Sequential redesign of a minibinder against nucleoside 2-deoxyribosyltransferase

The surface covered by the binder on nucleoside 2-deoxyribosyltransferase was mostly loop, flanked by short stretches of helix. It was rich in positive charge, with two acidic side chains near its edges and a few hydrophobic and aromatic groups between them. The binder was a minibinder of 73 residues, built from three helices, of which the second and third faced the target. All structures and all changes in binding described here were computed by a structure prediction model, and none was measured in the laboratory.

Target sequence: MKIYIASRFHKKEEVKKLYKLFINKGHKISSDWTLHKRIKPYKENQEIASQYATEDVKGVKNSDIFIMISDEVGTGMYTELGVAIASHVEFNKPKIYIIGDHKERSMFHFHPSINLKNNIEEVLKEIDK
Starting binder sequence: GVQELISRLLDRARRILRFRGFSDKSVEDAADNDREVGERVAARARSRGASDSGTLSAVARAINQALLEDLLD

Predicted structure:
């Protein structure tokens, strides 16, 4: 299955480890934003910001499984959650998981398409059935 | 000067990011990239004929915006 993990950018090393875990279990990465360079401020890096945003939106739309690591903030990952919800409503994919300690941070986390889990192990148990 | 301003802004950004729980690697990556941005913004401002104070303002705005984006993104 094609996996997309959304997270705060500064947690990209954790996401790289998770992607290795999913690959080792026979899954694929839809789009690997952890290979992106930090390009802040976006106003000073507009062309590459546009390229990365295009890649990430496509990666979310093409995924089979979308997993967001919840946080209090994260403008990029919250935008990607919106893309995942819209894609799921229209095309019945991806399956959407939100994990971690901020699972209830936003009213959108309660959208019917979303599966709230505590951690990645609970997600793996569900998708490896 | 520009280099001194950049160094002071990076030190402030490092302290804020560490306080907010960013890893040492994330803090260092942010500082490295923000130095490059500050230098590029300064060079652009000078090439457009900006005063010294105008150049410093442009650098500060860019680095402070990067910090804001780190905290929110």
């Amino acid at each position: 299955m094609k996996i997309y993990i959304a997270s705060r950018f500064h947690k990209k090393e954790e996401v790289k480890k998770l992607y290795k875990l999913f690959i080792n279990k026979g899954h694929k990465i839809s789009s690997d934003w952890t290979l992106h360079k930090r390009i802040k401020p976006y106003k000073e890096n507009q062309e590459i910001a546009s390229q990365y945003a295009t890649e990430d939106v496509k990666g979310v739309k093409n995924s089979d499984i979308f997993i967001m690591i919840s946080d209090e903030v994260g403008t990029g990952m919250y935008t990607e959650l919106g893309v995942a919800i819209a894609s799921h409503v229209e095309f019945n994919k991806p399956k959407i998981y939100i994990i971690g300690d901020h699972k209830e941070r936003s009213m959108f986390h309660f959208h019917p398409s979303i599966n709230l889990k505590n951690n990645i192990e609970e997600v793996l148990k569900e998708i490896d059935k | 000067g520009v280099q001194e301003l950049i160094s002071r802004l990076l030190d402030r950004a490092r302290r804020i990011l560490r306080f907010r729980g960013f890893s040492d690697k994330s803090v260092e990556d942010a500082a490295d990239n923000d130095r490059e941005v500050g230098e590029r913004v300064a060079a652009r401002a000078r090439s457009r004929g900006a005063s010294d104070s105008g150049t410093l303002s442009a650098v500060a705005r860019a680095i402070n915006q990067a910090l804001l984006e780190d905290l929110l993104d």

The positive charge came from the target's Arg8, Lys12, Arg38, Lys40 and Lys43, and the acidic groups were its Glu13 and Glu44. The target's Phe9, Ile39, Pro41 and Tyr42 supplied the less polar area. In the starting binder, the second helix ran past the target's His10, Arg38 and Glu44, while the third lay over its Lys40, Pro41 and Tyr42. Each design below was compared with the template, meaning the best-ranked design at that point, which was replaced only when a design outperformed it.

The first design carried the mutation D73S, at the binder's C-terminal residue. The calculation was indifferent to it, and the template stayed unchanged. Asp73 had formed a salt bridge with the target's Lys40 and side-chain hydrogen bonds to its Tyr42, Thr75 and the backbone of Gly76. Ser73 kept a hydrogen bond to Lys40, and its own backbone still bonded to Arg8. The neutral ranking suggests that the acidic side chain mattered little at this chain end.

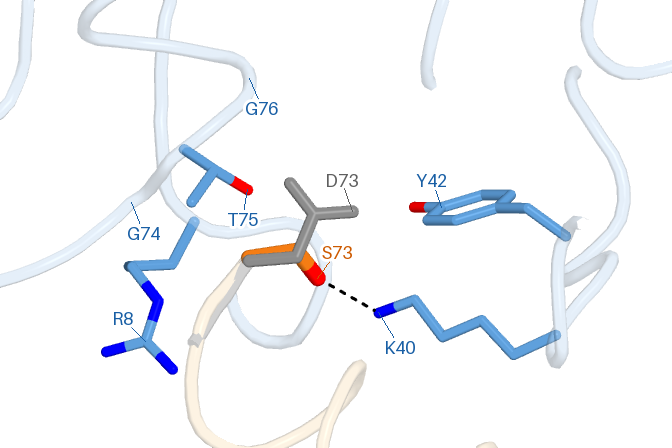
Close-up of D73S, with the old side chain in gray, the new one in orange and the target's residues, including Arg8, Lys40 and Tyr42, in blue. Dashes in these pictures mark polar contacts in a single prediction; the text counts only contacts that most of the models share.

The mutation S26E, in the second helix, was favored by the calculation and became part of the template. Ser26 had made only a side-chain hydrogen bond to the backbone of the target's His10. Glu26 packed against His10 and formed a salt bridge with the target's Arg38. A negative side chain facing a positive one probably accounts for the gain.

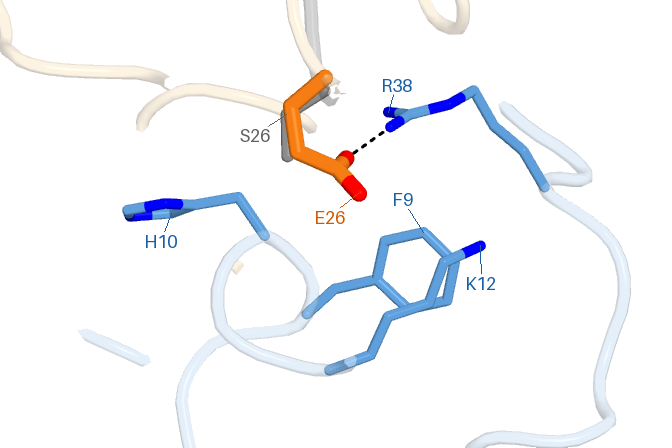
Close-up of S26E beside the target's Phe9, His10, Lys12 and Arg38.

Two mutations were combined next: D29S in the second helix and A66V in the third. This design underperformed the template in silico and was set aside. Ser29 gained a hydrogen bond to the target's Arg38, which Asp29 had only grazed, whereas Val66 kept contact with Pro41 but lost Lys40. Contacts from the binder's Arg40, Val41 and Gln65 to the target's Glu44 and Pro41 also disappeared. Those wider losses may explain the result, but the two mutations cannot be separated.

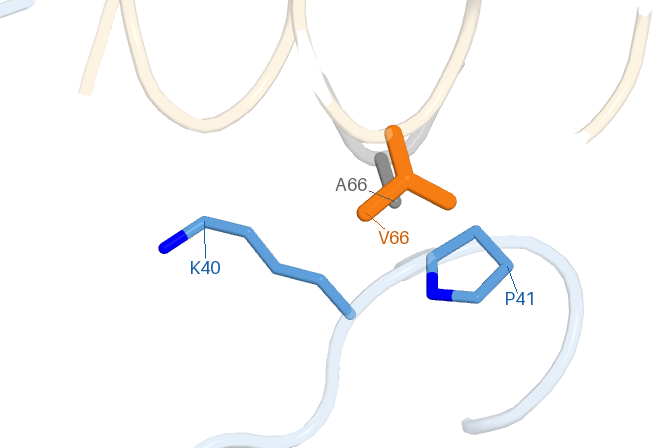
Close-up of A66V beside the target's Lys40 and Pro41.

K25H, near the start of the second helix, was then paired with D73E at the C-terminus. The pair made no appreciable difference to the ranking, so the template was retained. Residue 25 made only slight contact with the target's Glu13 either way. Glu73 lost the salt bridge with the target's Lys40 but still packed on it, and kept a hydrogen bond to Thr75. Meanwhile the binder's Asp29 gained a salt bridge with the target's Arg38, so losses and gains may have offset each other.

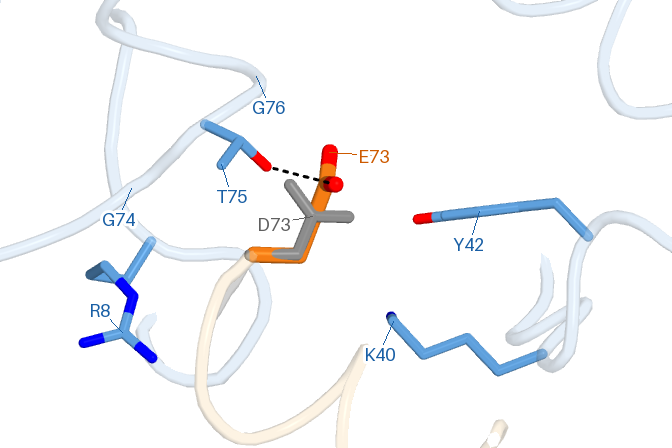
Close-up of D73E beside target residues including Arg8, Lys40, Tyr42 and Thr75.

The next design joined A62I and D70E, both in the third helix. It outperformed the template in silico, and both mutations were carried forward. Ala62 had scarcely reached the target's Pro41, while Ile62 packed on Pro41 and Glu44. Glu70 kept the salt bridge with the target's Arg38 and packed on both Arg38 and Lys40, although the former salt bridge with Lys40 was not retained. The larger hydrophobic side chain at position 62 offers a plausible reason, but the share of each mutation is unknown.

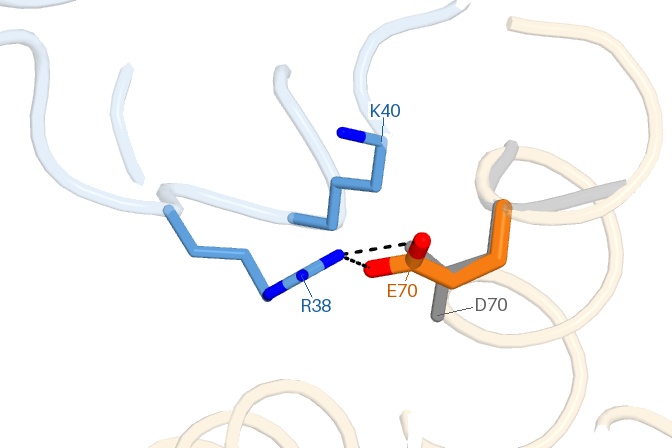
Close-up of D70E beside the target's Arg38 and Lys40.

E26R in the second helix was tested together with A66K in the third. The calculation strongly disfavored the pair, and the template stood. Glu26 had by then formed salt bridges with the target's Lys12 and Arg38, despite lying near the like-charged Glu13. Ala66 had packed on the target's Lys40 and Pro41. With both mutations, the model no longer placed the binder reliably, so no new contacts can be read. Both new side chains brought positive charge towards positively charged target residues, and repulsion is a likely cause.

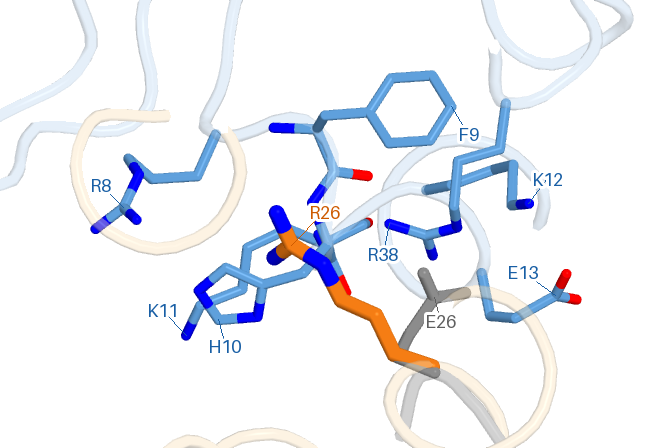
Close-up of E26R, laid onto the earlier design's pose, beside target residues including His10, Lys12, Glu13 and Arg38.

E26A tested the same position alone. It was disfavored by the calculation, though less severely than the preceding pair, and was not adopted. Ala26 kept only faint contact with the target's His10 and Arg38, and both salt bridges were gone. A new salt bridge between the binder's Glu70 and the target's Lys40 did not make up the difference. The loss of negative charge at position 26 fits the decline.

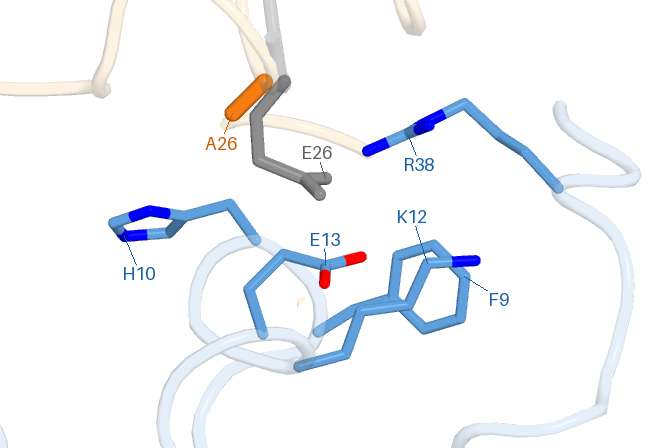
Close-up of E26A beside target residues including His10, Lys12, Glu13 and Arg38.

The single mutation R44L lay at the far end of the second helix. It fell far below the template in silico and was rejected. Arg44 had formed a salt bridge with the target's Glu44, a partner that leucine cannot match because it carries no charge. The model gave no dependable position for the altered binder, so this inference rests on the old contact alone.

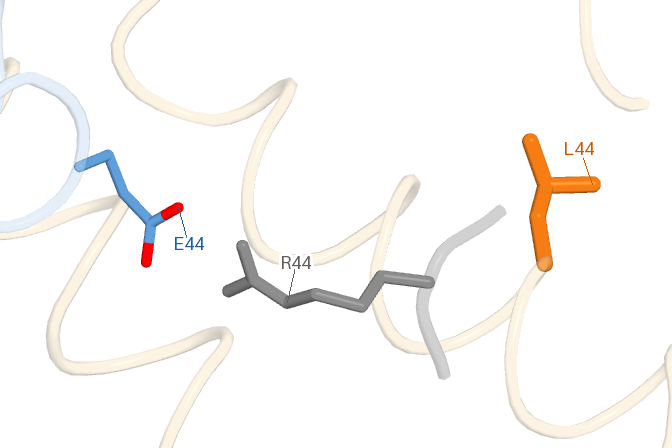
Close-up of R44L, laid onto the earlier design's pose, beside the target's Glu44.

K25I and D34Y, both in the second helix, were introduced together. The calculation favored this design, which became the new template. Lys25 had paired with the target's Glu13 but also sat near its like-charged Lys12; Ile25 made no lasting contact. Asp34 had made none in that template, and Tyr34 only brushed the target's Lys40. The gains appeared elsewhere: the binder's Asp29 formed a salt bridge with the target's Arg38, its Asn33 packed on Ile39, and its Arg40 formed a salt bridge with Glu44. These may explain the improvement, but which mutation prompted them is unclear.

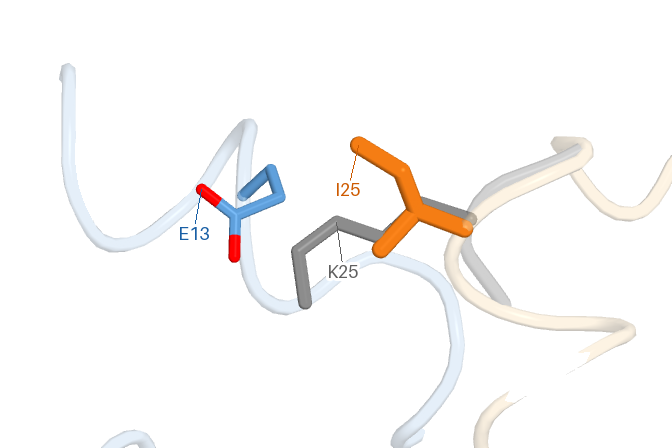
Close-up of K25I beside the target's Glu13.

E26Y and R40A followed, again both in the second helix. The pair was heavily disfavored by the calculation, leaving the template in place. Tyr26 packed on the target's Phe9, His10 and Arg38 but gave up the salt bridge with Arg38. Ala40 lost everything Arg40 had offered: a salt bridge and a backbone hydrogen bond to the target's Glu44, and a hydrogen bond to Asn45. Lost charge pairing at both positions is a reasonable explanation, although their contributions cannot be divided.

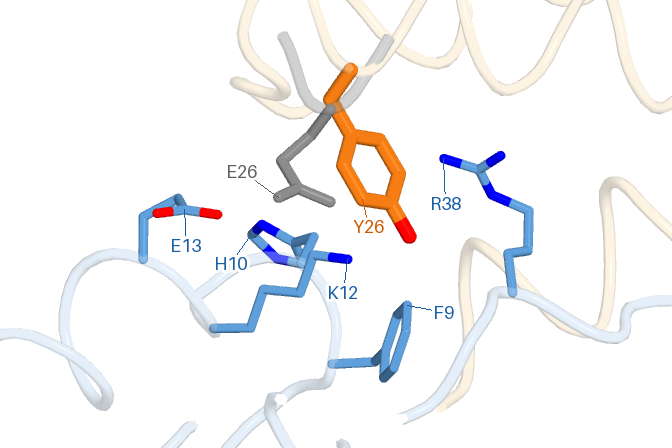
Close-up of E26Y beside target residues including Phe9, His10, Glu13 and Arg38.

A66I, in the third helix, was combined with D73E at the C-terminus. This design ranked far below the template and was discarded. Ile66 still packed on the target's Lys40 and Pro41, and Glu73 kept its salt bridge with Lys40 and a hydrogen bond to Tyr42. However, the binder's Asn33 lost its packing on the target's Ile39 and Lys40, and its Val37 lost Glu44. The added bulk at position 66 may have disturbed the fit, but the contacts do not settle which mutation was responsible.

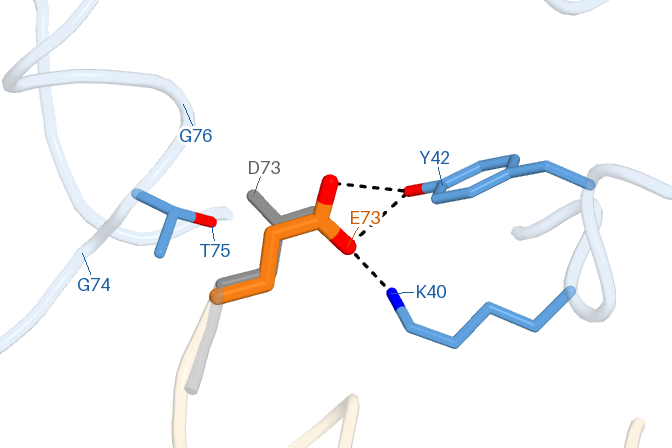
Close-up of D73E beside target residues including Lys40, Tyr42 and Thr75.

N33Q, in the middle of the second helix, was examined alone. It underperformed in silico, and the asparagine was kept. Both side chains packed on the target's Arg38, Ile39 and Lys40, and both made a hydrogen bond to the backbone of Lys40. The listed contacts were therefore identical and do not explain the drop. Glutamine is longer, so a slightly poorer fit is possible.

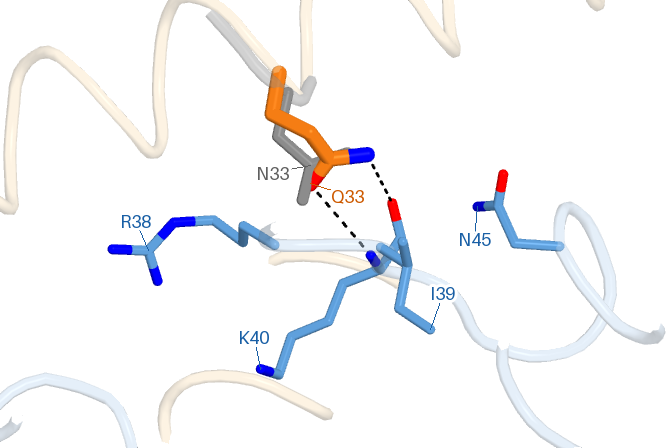
Close-up of N33Q beside the target's Arg38, Ile39, Lys40 and Asn45.

R44L was then repeated in the newer template. The calculation again disfavored it, this time by a more moderate margin, and Arg44 was retained. Leu44 made no lasting contact, and the neighboring salt bridge from the binder's Arg40 to the target's Glu44 was lost as well. As before, replacing a positive side chain opposite a negative one offers a simple reason.

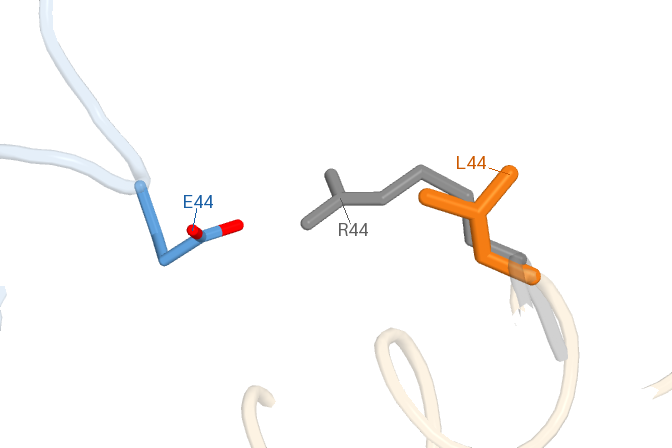
Close-up of R44L in the newer template, beside the target's Glu44.

S7E placed a negative charge in the first helix, away from the interface. The ranking was essentially unchanged, and the template remained as it was. Neither Ser7 nor Glu7 made a lasting contact with the target, which is consistent with the neutral result.

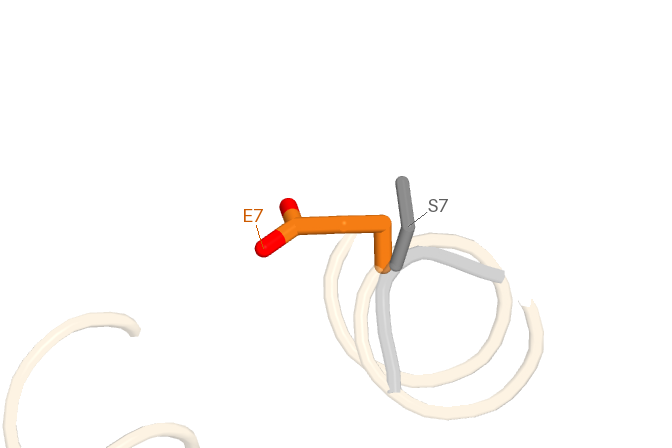
Close-up of S7E, where no target residue lies close enough to be drawn.

F22Q, in the loop before the second helix, was paired with R44Y at that helix's far end. The design was disfavored in silico and not carried forward. Gln22 still packed on the target's His10, as Phe22 had. Tyr44, in contrast, made no lasting contact, and the salt bridges from the binder's Arg44 and Arg40 to the target's Glu44 were both missing. The loss of charge at position 44 is the likelier cause, given R44L alone, but a contribution from F22Q cannot be excluded.

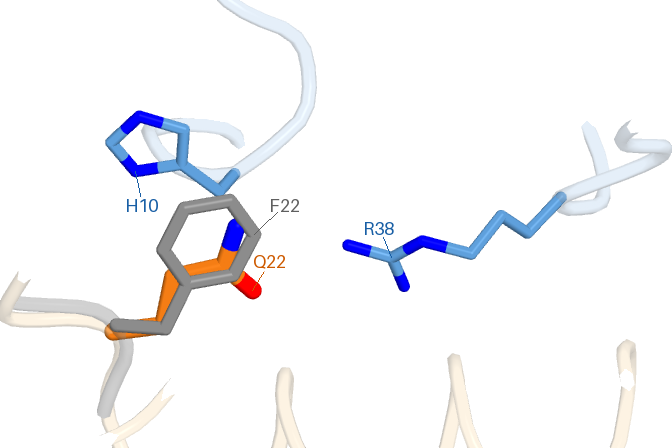
Close-up of F22Q beside the target's His10 and Arg38.

N33W in the second helix and A66F in the third put two large aromatic side chains into the interface. The calculation disfavored them strongly, and the template was kept. Asn33 had packed on the target's Arg38, Ile39 and Lys40, and Ala66 on its Lys40 and Pro41. No reliable placement emerged for the mutated binder. Excess bulk is a plausible reason, without showing which position suffered more.

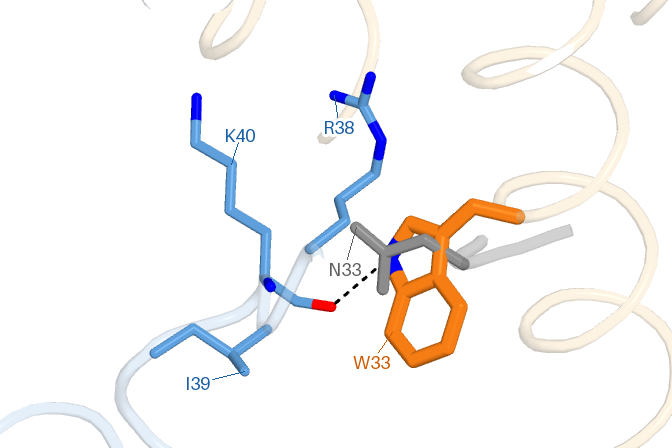
Close-up of N33W beside the target's Arg38, Ile39 and Lys40.

E70Y, in the third helix, was tested as a single mutation. It underperformed the template by a wide margin and was rejected. In this template Glu70 had formed salt bridges with both Arg38 and Lys40 of the target and packed on them, while its backbone bonded to Arg8. The model could not place the tyrosine design with confidence. Tyrosine lacks the negative charge that suited those two basic residues, which probably contributed.

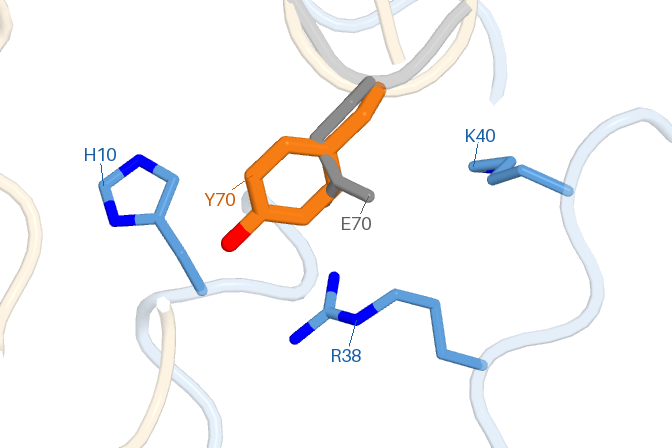
Close-up of E70Y beside the target's His10, Arg38 and Lys40.

R44W in the second helix was next added to E70Y in the third. This pair, too, was strongly disfavored by the calculation, and the template did not change. It removed the positive charge facing the target's Glu44 and the negative charge facing its Arg38 and Lys40, and again no trustworthy arrangement resulted. Since E70Y alone had fared similarly, the separate effect of R44W remains unknown.

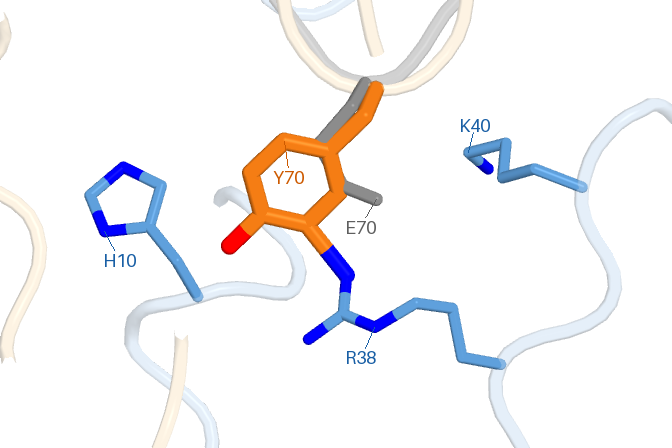
Close-up of E70Y, from the design that also carried R44W, beside the target's His10, Arg38 and Lys40.

R44K and E70I were combined in the same two helices. The design ranked far below the template in silico and was not adopted. Lysine preserved the positive charge at position 44, but isoleucine removed the negative charge at position 70, and the predicted placement was once more unreliable. The loss at position 70 is a sufficient explanation in view of E70Y, though R44K was never tested alone.

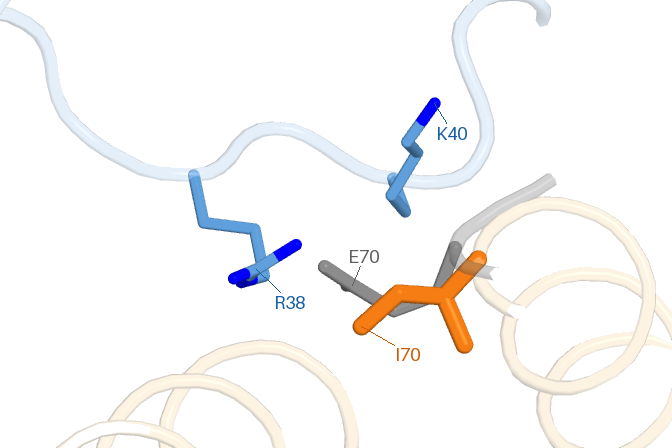
Close-up of E70I beside the target's Arg38 and Lys40.

The best design was therefore the template formed with K25I and D34Y, which also carried S26E, A62I and D70E. It ranked far above the starting binder, and its interface was predicted with confidence.

Final binder sequence: GVQELISRLLDRARRILRFRGFSDIEVEDAADNYREVGERVAARARSRGASDSGTLSAVARIINQALLEELLD

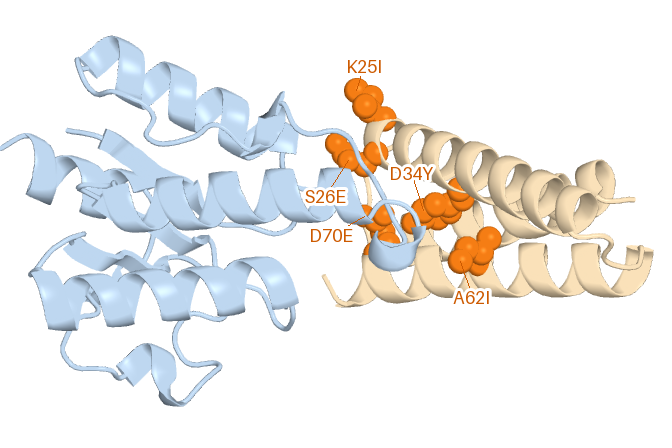
The whole final complex, with the target in pale blue, the binder in pale orange and the side chains that differ from the start as orange spheres.

Taken together, the predictions favored a binder that answered the charges of this target. Its Arg38, with Lys12 and Lys40 nearby, called for acidic side chains at binder positions 26 and 70. Glutamate at 26 outperformed both serine and alanine in single tests, and tyrosine at 70 failed alone. The step from aspartate to glutamate at 70 was seen only alongside A62I. The target's Glu44 called for a positive side chain at binder position 44, where leucine was disfavored twice. Arginine at 40 made similar contacts, but its removal was tested only together with E26Y.

Between these charged points, the predictions favored a close fit. Asparagine at 33 was preferred to glutamine, and small alanine at 66 lay against the target's Lys40 and Pro41. Every larger residue tried at 66 accompanied a decline, but always with a second mutation, so that warning remains provisional. Isoleucine at 62 appeared useful against the target's Pro41, with the same reservation. The C-terminal residue tolerated serine, and position 7 lay outside the interface. The changes to avoid were those that removed or reversed charge at 26, 44 or 70, and, more tentatively, those that added bulk at 33 or 66.